Scientist: The target is an ASCH domain-containing protein from Halobacteria: MSEIDADDILPNDRVQQSVSDGEITQLTRGASNRYATEGDTFEIDGDAFEVAGVERRTLGDFTDADARREGSESLAAYKRRMQRVHPGDFTWDDTDEVLTYRFDRVD

The starting antibody Fv, numbered sequentially along each chain, is: VH: EVQLVESGGGLVKPGGSLRLSCAASGFTFSKHNMHWVRQTPEKRLEWVATINQDGDETYFPDSVKGRFTISRDNAKNSLYLQMNSLRAEDTAVYYCARMYKPPRSWNIGFMDVWGQGTTVTVSS VL: DIVMTQTPLSLSVTPGQPASISCKSSQRLLNFDLQRVLNWYLQKPGQSPQLLIYYASNRYSGVPDRFSGSGSGTDFTLKISRVEAEDVGVYYCMQNLQVPKTFGGGTKVEIK

Folding the sequences together gives this model.
């Protein structure tokens, strides 16, 4: 466990603000790299957060509840958002391997 | 082997319309997002259109938005580009390209296979 | 729009000698998965573009190991360790981070 930069795992200021506001409590990334380990801590504008868990799974395991924890109203909305931000370069494949990072505020 | 073959190019006057086709073979067409890219006489490459697997999401640069329509027919392994209100600057070789992503890797794809191209000339 | 700037515009290379092509982007090319979304294509005379390198440094299937890509942030390089006659053509870099997808202006490689 270590102190990491928020930029190491959270891609931009908008996502970081959403984590800080409690709107996003998890983030899923490709399993080819591990960006954080359970127990790692980071700060957003002086507020402390912890990586409370890291789960290896596939996109086929992803649910509406996962999408809501990541800031989308449903799995369908999550898929549309990923397609929109990566126009035509993103394809949902249930067999793709991912790591899901869960965040808790620690202060 | 993966193949993409474009057709439908030709000479057209400004303001006219043209429909390009791309026939796909050697892969599961319905599992791939598809693109159109054009190459100008100056040899610049310009992305023109993208369509997702189901055909319900499409994307265009501002230069062609509102004039071009992309569509697909997965039963016929075919991709289409409808070009309306053509202008001299639309003169180019038009390529279709497929999106590829390494298996089991959750990341964005890239254009790996391109067709041979079909030439569109917009001239008075 | 992300502007992609390639240098040089052309190269004349003696066979067997190295070649190096620079591609600079107007902003960082990292996506949601911290992947470098920079690709390299070769267009041989009379042919359509073919993929050489994806994600800045990964050789596409069938591409000889004399081709290598490197770089990060905004500065990327394609190297050919020993240029062969079949390597003649125009090389393009491409960013796939955002819309519109944009290409560099091309670098023509010739044998002298």
């Amino acid at each position: 466990m270590s102190e990491i930069d928020a930029d190491d795992i959270l891609p931009n200021d908008r996502v970081q603000q959403s984590v800080s506001d409690g709107e996003i409590t998890q983030l899923t990334r490709g399993a080819s790299n591990r960006y954080a380990t359970e127990g790692d801590t980071f700060e957003i504008d002086g507020d402390a957060f912890e990586v409370a868990g890291v789960e290896r799974r596939t996109l086929g395991d992803f649910t509406d509840a996962d999408a809501r924890r990541e800031g989308s109203e449903s799995l369908a909305a999550y898929k549309r958002r990923m397609q929109r931000v990566h126009p035509g370069d993103f394809t949902w494949d249930d067999t793709d391997e991912v790591l899901t990072y869960r965040f808790d505020r620690v202060d | 082997e993966v193949q993409l073959v474009e057709s439908g190019g030709g000479l057209v006057k400004p303001g006219g319309s043209l429909r390009l086709s791309c026939a796909a073979s050697g892969f599961t067409f319905s599992k791939h997002n598809m693109h159109w890219v054009r190459q100008t006489p100056e040899k610049r490459l310009e992305w023109v259109a993208t369509i997702n697997q189901d055909g319900d999401e499409t994307y265009f640069p501002d230069s062609v938005k509102g004039r071009f329509t992309i569509s697909r027919d997965n039963a016929k392994n075919s991709l289409y580009l409808q070009m309306n209100s053509l202008r001299a600057e639309d003169t180019a070789v038009y390529y279709c390209a497929r999106m590829y992503k390494p298996p089991r890797s959750w990341n964005i794809g890239f254009m790996d296979v391109w067709g041979q191209g079909t030439t569109v000339t917009v001239s008075s | 729009d992300i502007v992609m700037t390639q240098t040089p515009l052309s190269l004349s290379v003696t066979p067997g000698q190295p070649a190096s092509i620079s591609c600079k982007s107007s902003q960082r090319l990292l996506n949601f998965d911290l992947q470098r979304v920079l690709n390299w294509y070769l267009q041989k005379p009379g042919q359509s573009p073919q993929l050489l390198i994806y994600y800045a440094s990964n050789r596409y299937s069938g591409v000889p190991d004399r081709f290598s890509g490197s770089g990060s942030g905004t500065d990327f390089t394609l190297k050919i360790s020993r240029v062969e006659a079949e390597d003649v053509g125009v090389y393009y870099c491409m960013q796939n981070l955002q819309v519109p997808k944009t290409f560099g202006g091309g670098t023509k490689v010739e044998i002298k």

Colleague: Every structure and binding effect we discuss is computed rather than measured.

Scientist: The first trial pairs VH Y59M with VL L34N. Is binding tighter, looser or the same?

Colleague: About the same, by prediction, so the starting design remains our baseline. VH Met59 rests against target Pro87 as the tyrosine did. VL Asn34 gives up the leucine's contact with target Tyr35, while a salt bridge appears between VH Glu57 and target Arg84. Gains and losses may cancel.

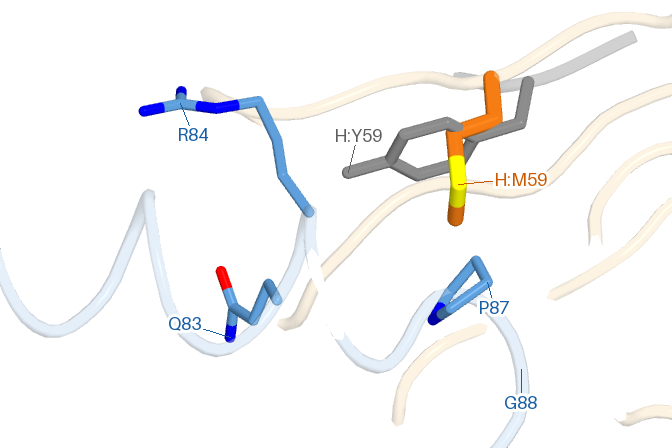
VH Y59M is shown with target Gln83, Arg84, Pro87 and Gly88, with the old side chain gray, the new one orange and the target blue. Throughout, dashed lines are the polar contacts of just the one model drawn; the text goes by what most predictions agree on, which may be fewer bonds.

Scientist: Where does VH G109Y stand relative to the baseline?

Colleague: Far ahead in predicted binding, and it becomes the baseline. This CDR-H3 glycine made a backbone hydrogen bond with target Asp89. Tyrosine instead lies against Asp89 and hydrogen-bonds to target His86, while VH Ile108 loses touch with both. The ring probably fills space that glycine cannot, and brings a polar group with it.

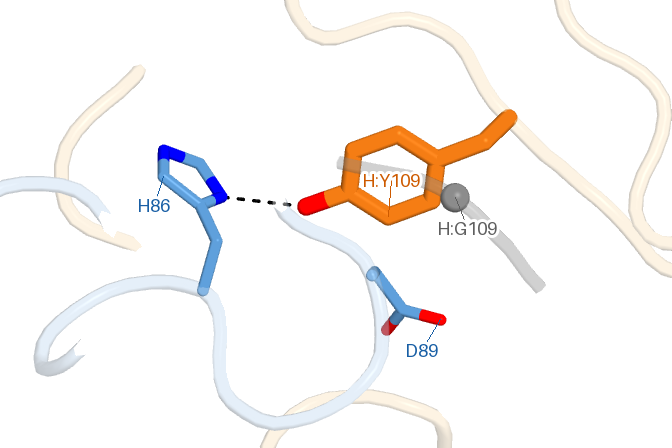
VH G109Y is shown with target His86 and Asp89.

Scientist: If the baseline acquires VH I108G and Y109R, which way does binding move?

Colleague: Sharply downward, the prediction says. VH Ile108 only grazed target Ser32, and glycine has no lasting contact. VH Arg109 still meets target Asp89, but forms no salt bridge and lacks the bond to His86. VH Trp106 also loses some packing. Removing the ring, making the loop more flexible, or both could be responsible.

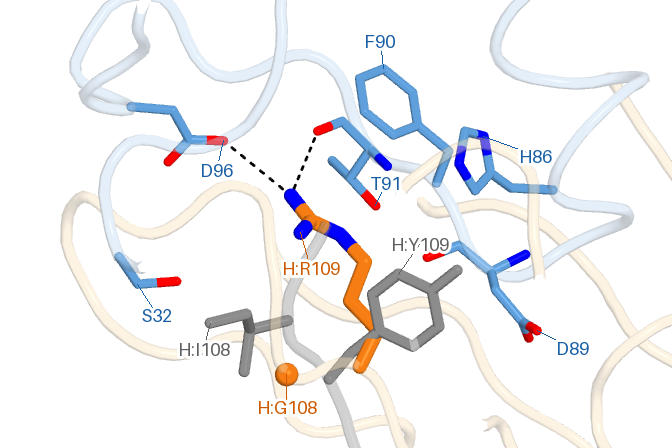
VH I108G and Y109R are shown with target Ser32, His86, Asp89, Phe90, Thr91 and Asp96.

Scientist: Is binding lost, kept or gained with VL D33T?

Colleague: Predicted binding declines steeply. In CDR-L1, Asp33 forms a salt bridge with target Arg29 and a hydrogen bond with His86. Threonine keeps the backbone bond to target Tyr35 but merely leans on Arg29. It seems to surrender those polar interactions while offering little surface in return.

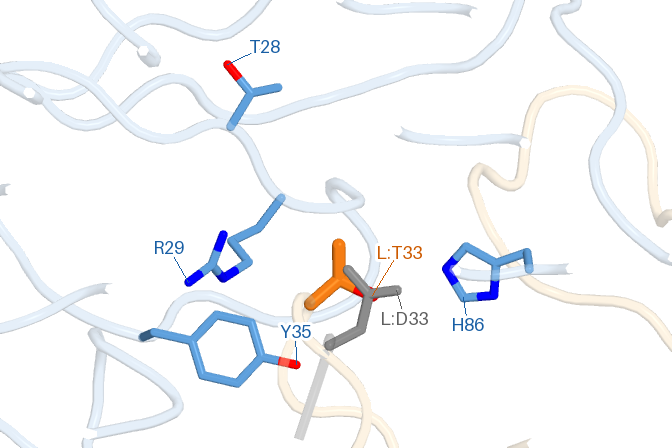
VL D33T is shown with target Thr28, Arg29, Tyr35 and His86.

Scientist: What is the expected outcome of VL F32Y with D33L?

Colleague: Binding is likely impaired, so the baseline stands. VL Tyr32 keeps the phenylalanine's nonpolar contacts and adds a hydrogen bond to target Arg81, but loses the backbone bond to Arg29. VL Leu33 trades the aspartate's polar bonds for packing against target Arg29, Val85 and His86. Together, the gains apparently fall short of the losses.

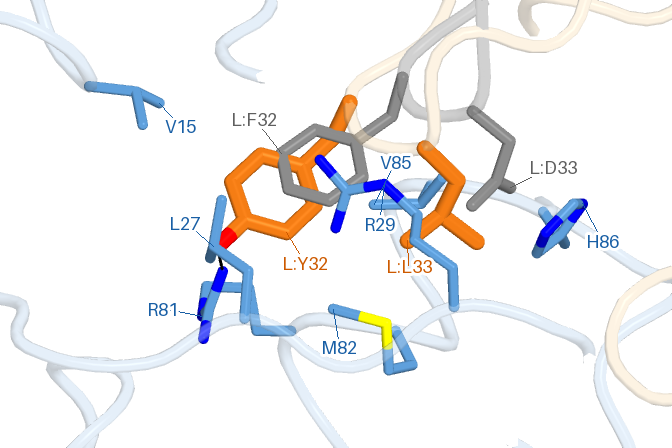
VL F32Y and D33L are shown with target Val15, Leu27, Arg29, Arg81, Met82, Val85 and His86.

Scientist: Give a verdict on VL F32Y with D33F: tighter, looser or the same?

Colleague: Tighter, as modelled, and both replacements join the baseline. VL Tyr32 bonds to target Arg81, this time keeping the backbone bond to Arg29. VL Phe33 forgoes the salt bridge and settles against target Met82, Val85 and His86. Only VL position 33 differs from the previous trial, so beside Tyr32, phenylalanine outdoes leucine. Its broad ring may cover enough of this helix end to repay the lost charge pairing. The tyrosine's own share is not isolated here.

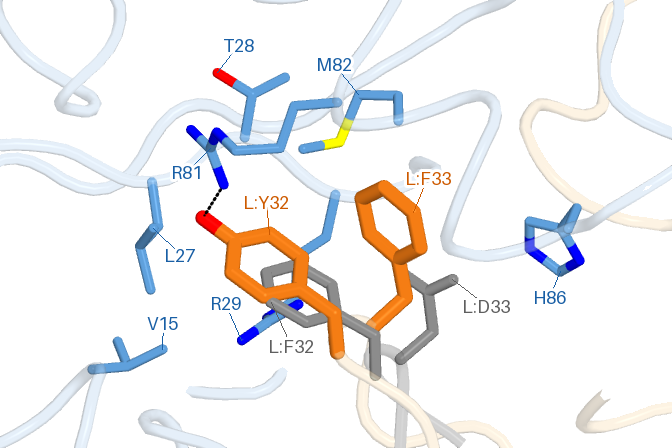
VL F32Y and D33F are shown with target Val15, Leu27, Thr28, Arg29, Arg81, Met82 and His86.

Scientist: Where does the variant with VH E57Y and VL N31K stand?

Colleague: Far behind the baseline in computed binding. In CDR-H2, Tyr57 touches target Gln83 without the glutamate's hydrogen bond. VL Lys31 finds no stable partner, whereas asparagine sat against target Val85. VL Tyr32 also loses its bond to target Arg81, and VH Asn107 and Tyr109 stop packing against His86. The disturbance seems to spread, and neither replacement can be singled out.

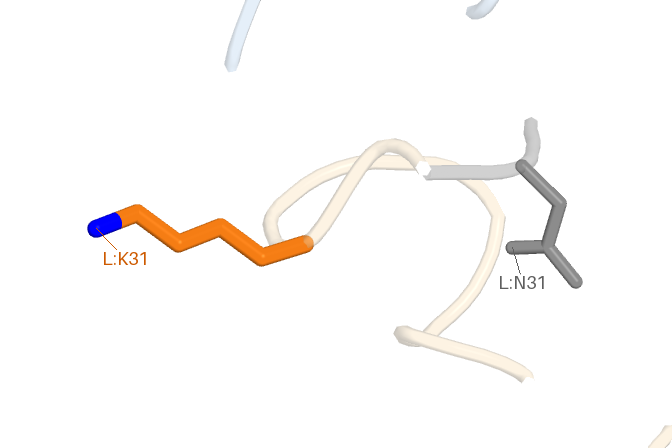
VL N31K is shown with the old binder overlaid on the new pose and no target residue near enough to draw.

Scientist: Suppose the baseline takes on VH S105R. Which way does binding go?

Colleague: Probably nowhere; the prediction stays flat and serine is retained. This CDR-H3 position swaps a backbone hydrogen bond with target Asp96 for a hydrogen bond to Ser32. Elsewhere, VH Asn107 gains a bond to target His86, and VH Lys101 loses its salt bridge with target Asp93. It looks like an even exchange.

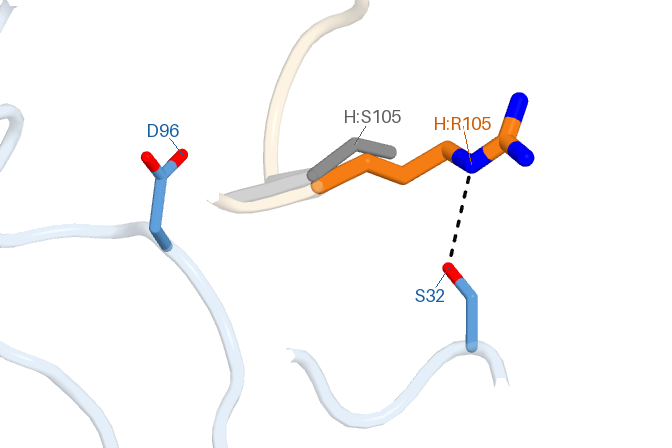
VH S105R is shown with target Ser32 and Asp96.

Scientist: Is binding lost, kept or gained with VH W106R and VL L34F?

Colleague: It is predicted to decline heavily. In the baseline, VH Trp106 nestles among target Thr28, Arg29, Gly30, Leu59, Tyr78, Phe90, Asp96 and Val98, while VL Leu34 meets target Ile9, Pro11, Arg29 and Tyr35. The variant cannot be placed reliably, so its contacts are unknown. A charged arginine plausibly suits the tryptophan's largely nonpolar pocket poorly, but the VL replacement may contribute too.

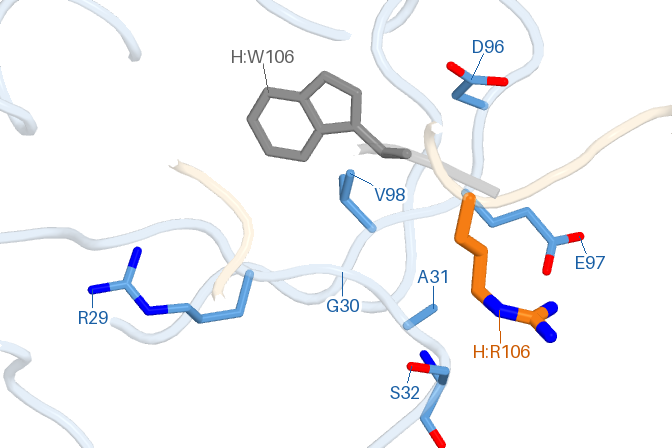
VH W106R is shown with target Arg29, Gly30, Ala31, Ser32, Asp96, Glu97 and Val98.

Scientist: Report the expected outcome of VH T50N with M99Y.

Colleague: Likely impaired relative to the baseline. VH Thr50 and Met99 lie against target Gly88 and Asp89, respectively. The asparagine now hydrogen-bonds to the Gly88 backbone and the tyrosine to Asp89. However, VH Trp106 loses contact with target Phe90, and VL Gln35 its bond to target His86. Accommodating the new bonds may compromise the fit nearby.

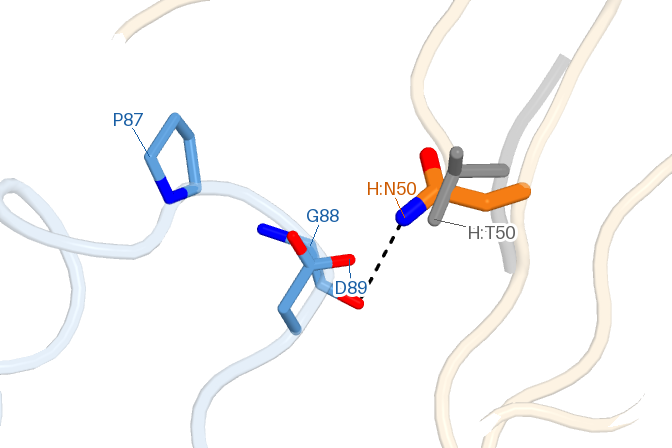
VH T50N is shown with target Pro87, Gly88 and Asp89.

Scientist: What is the verdict on VH M99L with VL N96Q: tighter, looser or the same?

Colleague: Predicted tighter, and both are carried into the baseline. Leu99 in CDR-H3 still presses on target Asp89, and Gln96 in CDR-L3 still hydrogen-bonds to it. VL Lys101 gains a bond to the backbone of target Pro87. Similar chemistry in slightly different shapes may fit this loop better, though the contacts explain little and neither replacement earns separate credit.

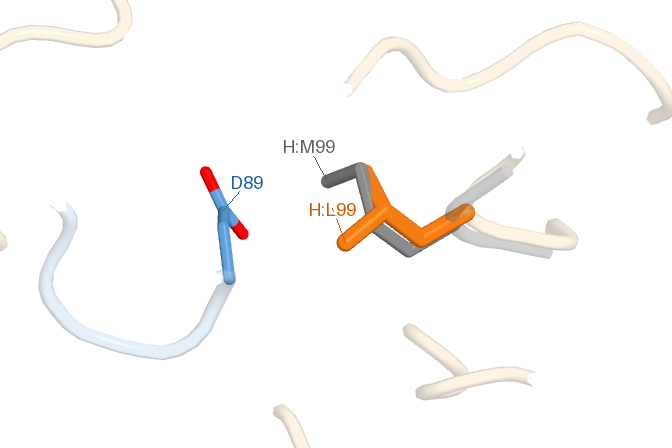
VH M99L is shown with target Asp89.

Scientist: Where do VH Y59I and VL N31L leave the design?

Colleague: Far behind the baseline, by prediction. VH Ile59 keeps the tyrosine's contact with target Gly88, but its side chain cannot hydrogen-bond to Gln83, and VH Glu57 loses its bond there too. VL Leu31 touches target Val85 as asparagine did. Depriving Gln83 of these partners could matter, although VH Y59M was tolerated in an earlier background, so the VL replacement may be as important.

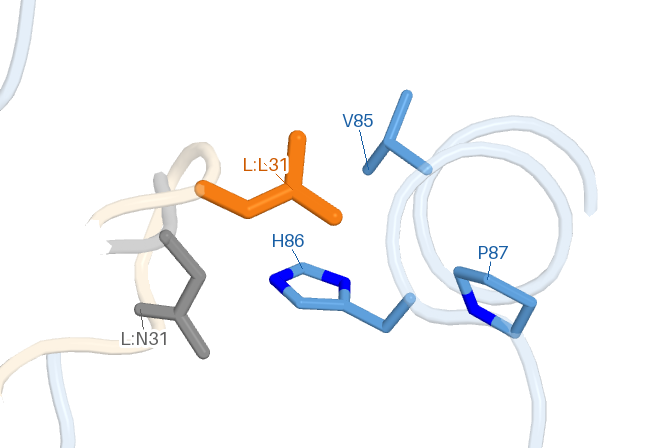
VL N31L is shown with target Val85, His86 and Pro87.

Scientist: If the baseline acquires VL Y32F and L97W, which way does binding move?

Colleague: Downward, the prediction suggests. VL Phe32 keeps the ring's packing but, lacking the hydroxyl, loses the bond to target Arg81. In CDR-L3, Trp97 only skims target Val85 and Pro87, like the leucine. The missing bond is a plausible cause, though the tryptophan's bulk cannot be excluded.

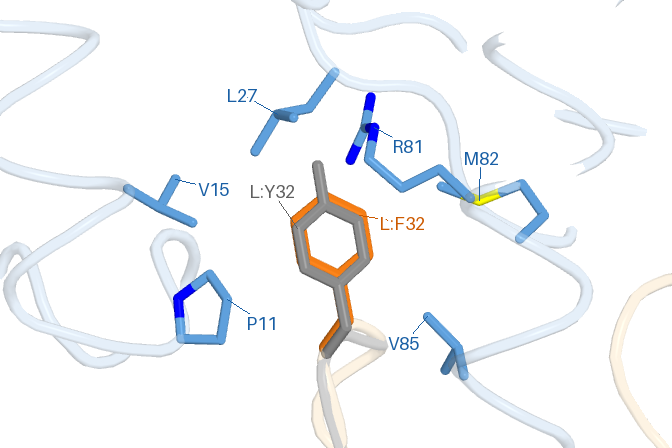
VL Y32F is shown with target Pro11, Val15, Leu27, Arg81, Met82 and Val85.

Scientist: Is binding lost, kept or gained with VH R104K?

Colleague: It is predicted to be preserved, and the baseline keeps arginine. Lysine reproduces this CDR-H3 residue's backbone hydrogen bond, packing and salt bridge with target Glu97. Either long, positive side chain appears to serve.

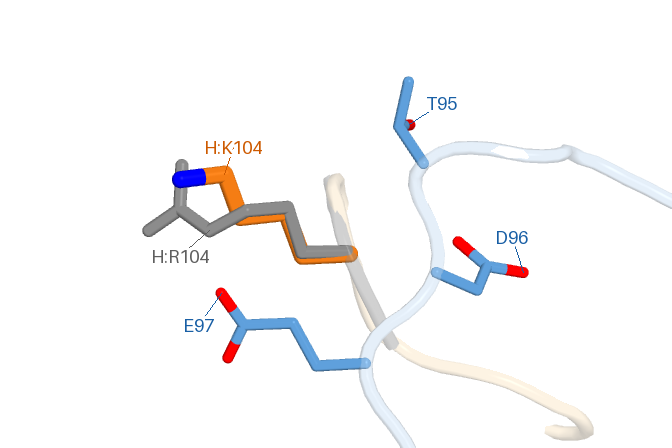
VH R104K is shown with target Thr95, Asp96 and Glu97.

Scientist: Which design ranks best overall?

Colleague: The one carrying VH M99L and G109Y with VL F32Y, D33F and N96Q. Its predicted binding is far better than the starting design's, and its interface is modelled with confidence: VH: EVQLVESGGGLVKPGGSLRLSCAASGFTFSKHNMHWVRQTPEKRLEWVATINQDGDETYFPDSVKGRFTISRDNAKNSLYLQMNSLRAEDTAVYYCARLYKPPRSWNIYFMDVWGQGTTVTVSS VL: DIVMTQTPLSLSVTPGQPASISCKSSQRLLNYFLQRVLNWYLQKPGQSPQLLIYYASNRYSGVPDRFSGSGSGTDFTLKISRVEAEDVGVYYCMQQLQVPKTFGGGTKVEIK

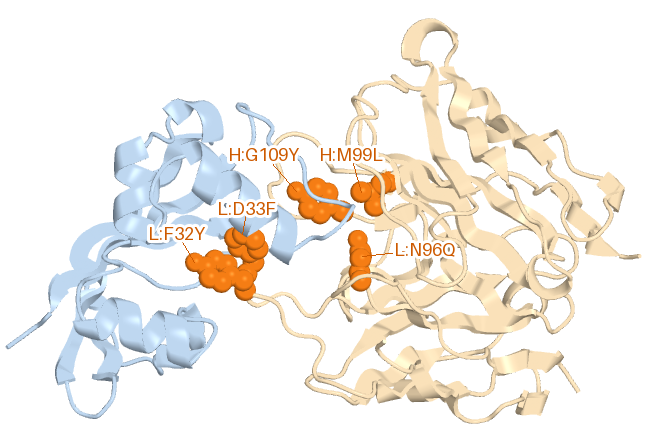
The final complex is shown with the target pale blue, the binder pale orange and the side chains that differ from the start as orange spheres.

Scientist: What does this target want from a binder?

Colleague: The predictions favor aromatic side chains at the core: VH Trp106 in the pocket lined by target Leu59, Tyr78 and Phe90, VH Tyr109 beside target His86 and Asp89, and VL Tyr32 and Phe33 against target Met82 and Val85, with the Tyr32 hydroxyl reaching Arg81.

Around target Asp89, they favor VH Leu99 for packing, VL Gln96 for a hydrogen bond and VL Lys101 for a salt bridge. Target Asp93, Asp96 and Glu97 pair with positive side chains at VH 101 and 104.

They disfavor threonine at VL 33 and, beside Tyr32, leucine there. With less certainty, because these replacements come in pairs, they argue against arginine at VH 106 or 109, tyrosine at VH 99, replacing VL Asn31, and giving up the hydrogen bonds to target Arg81 and Gln83.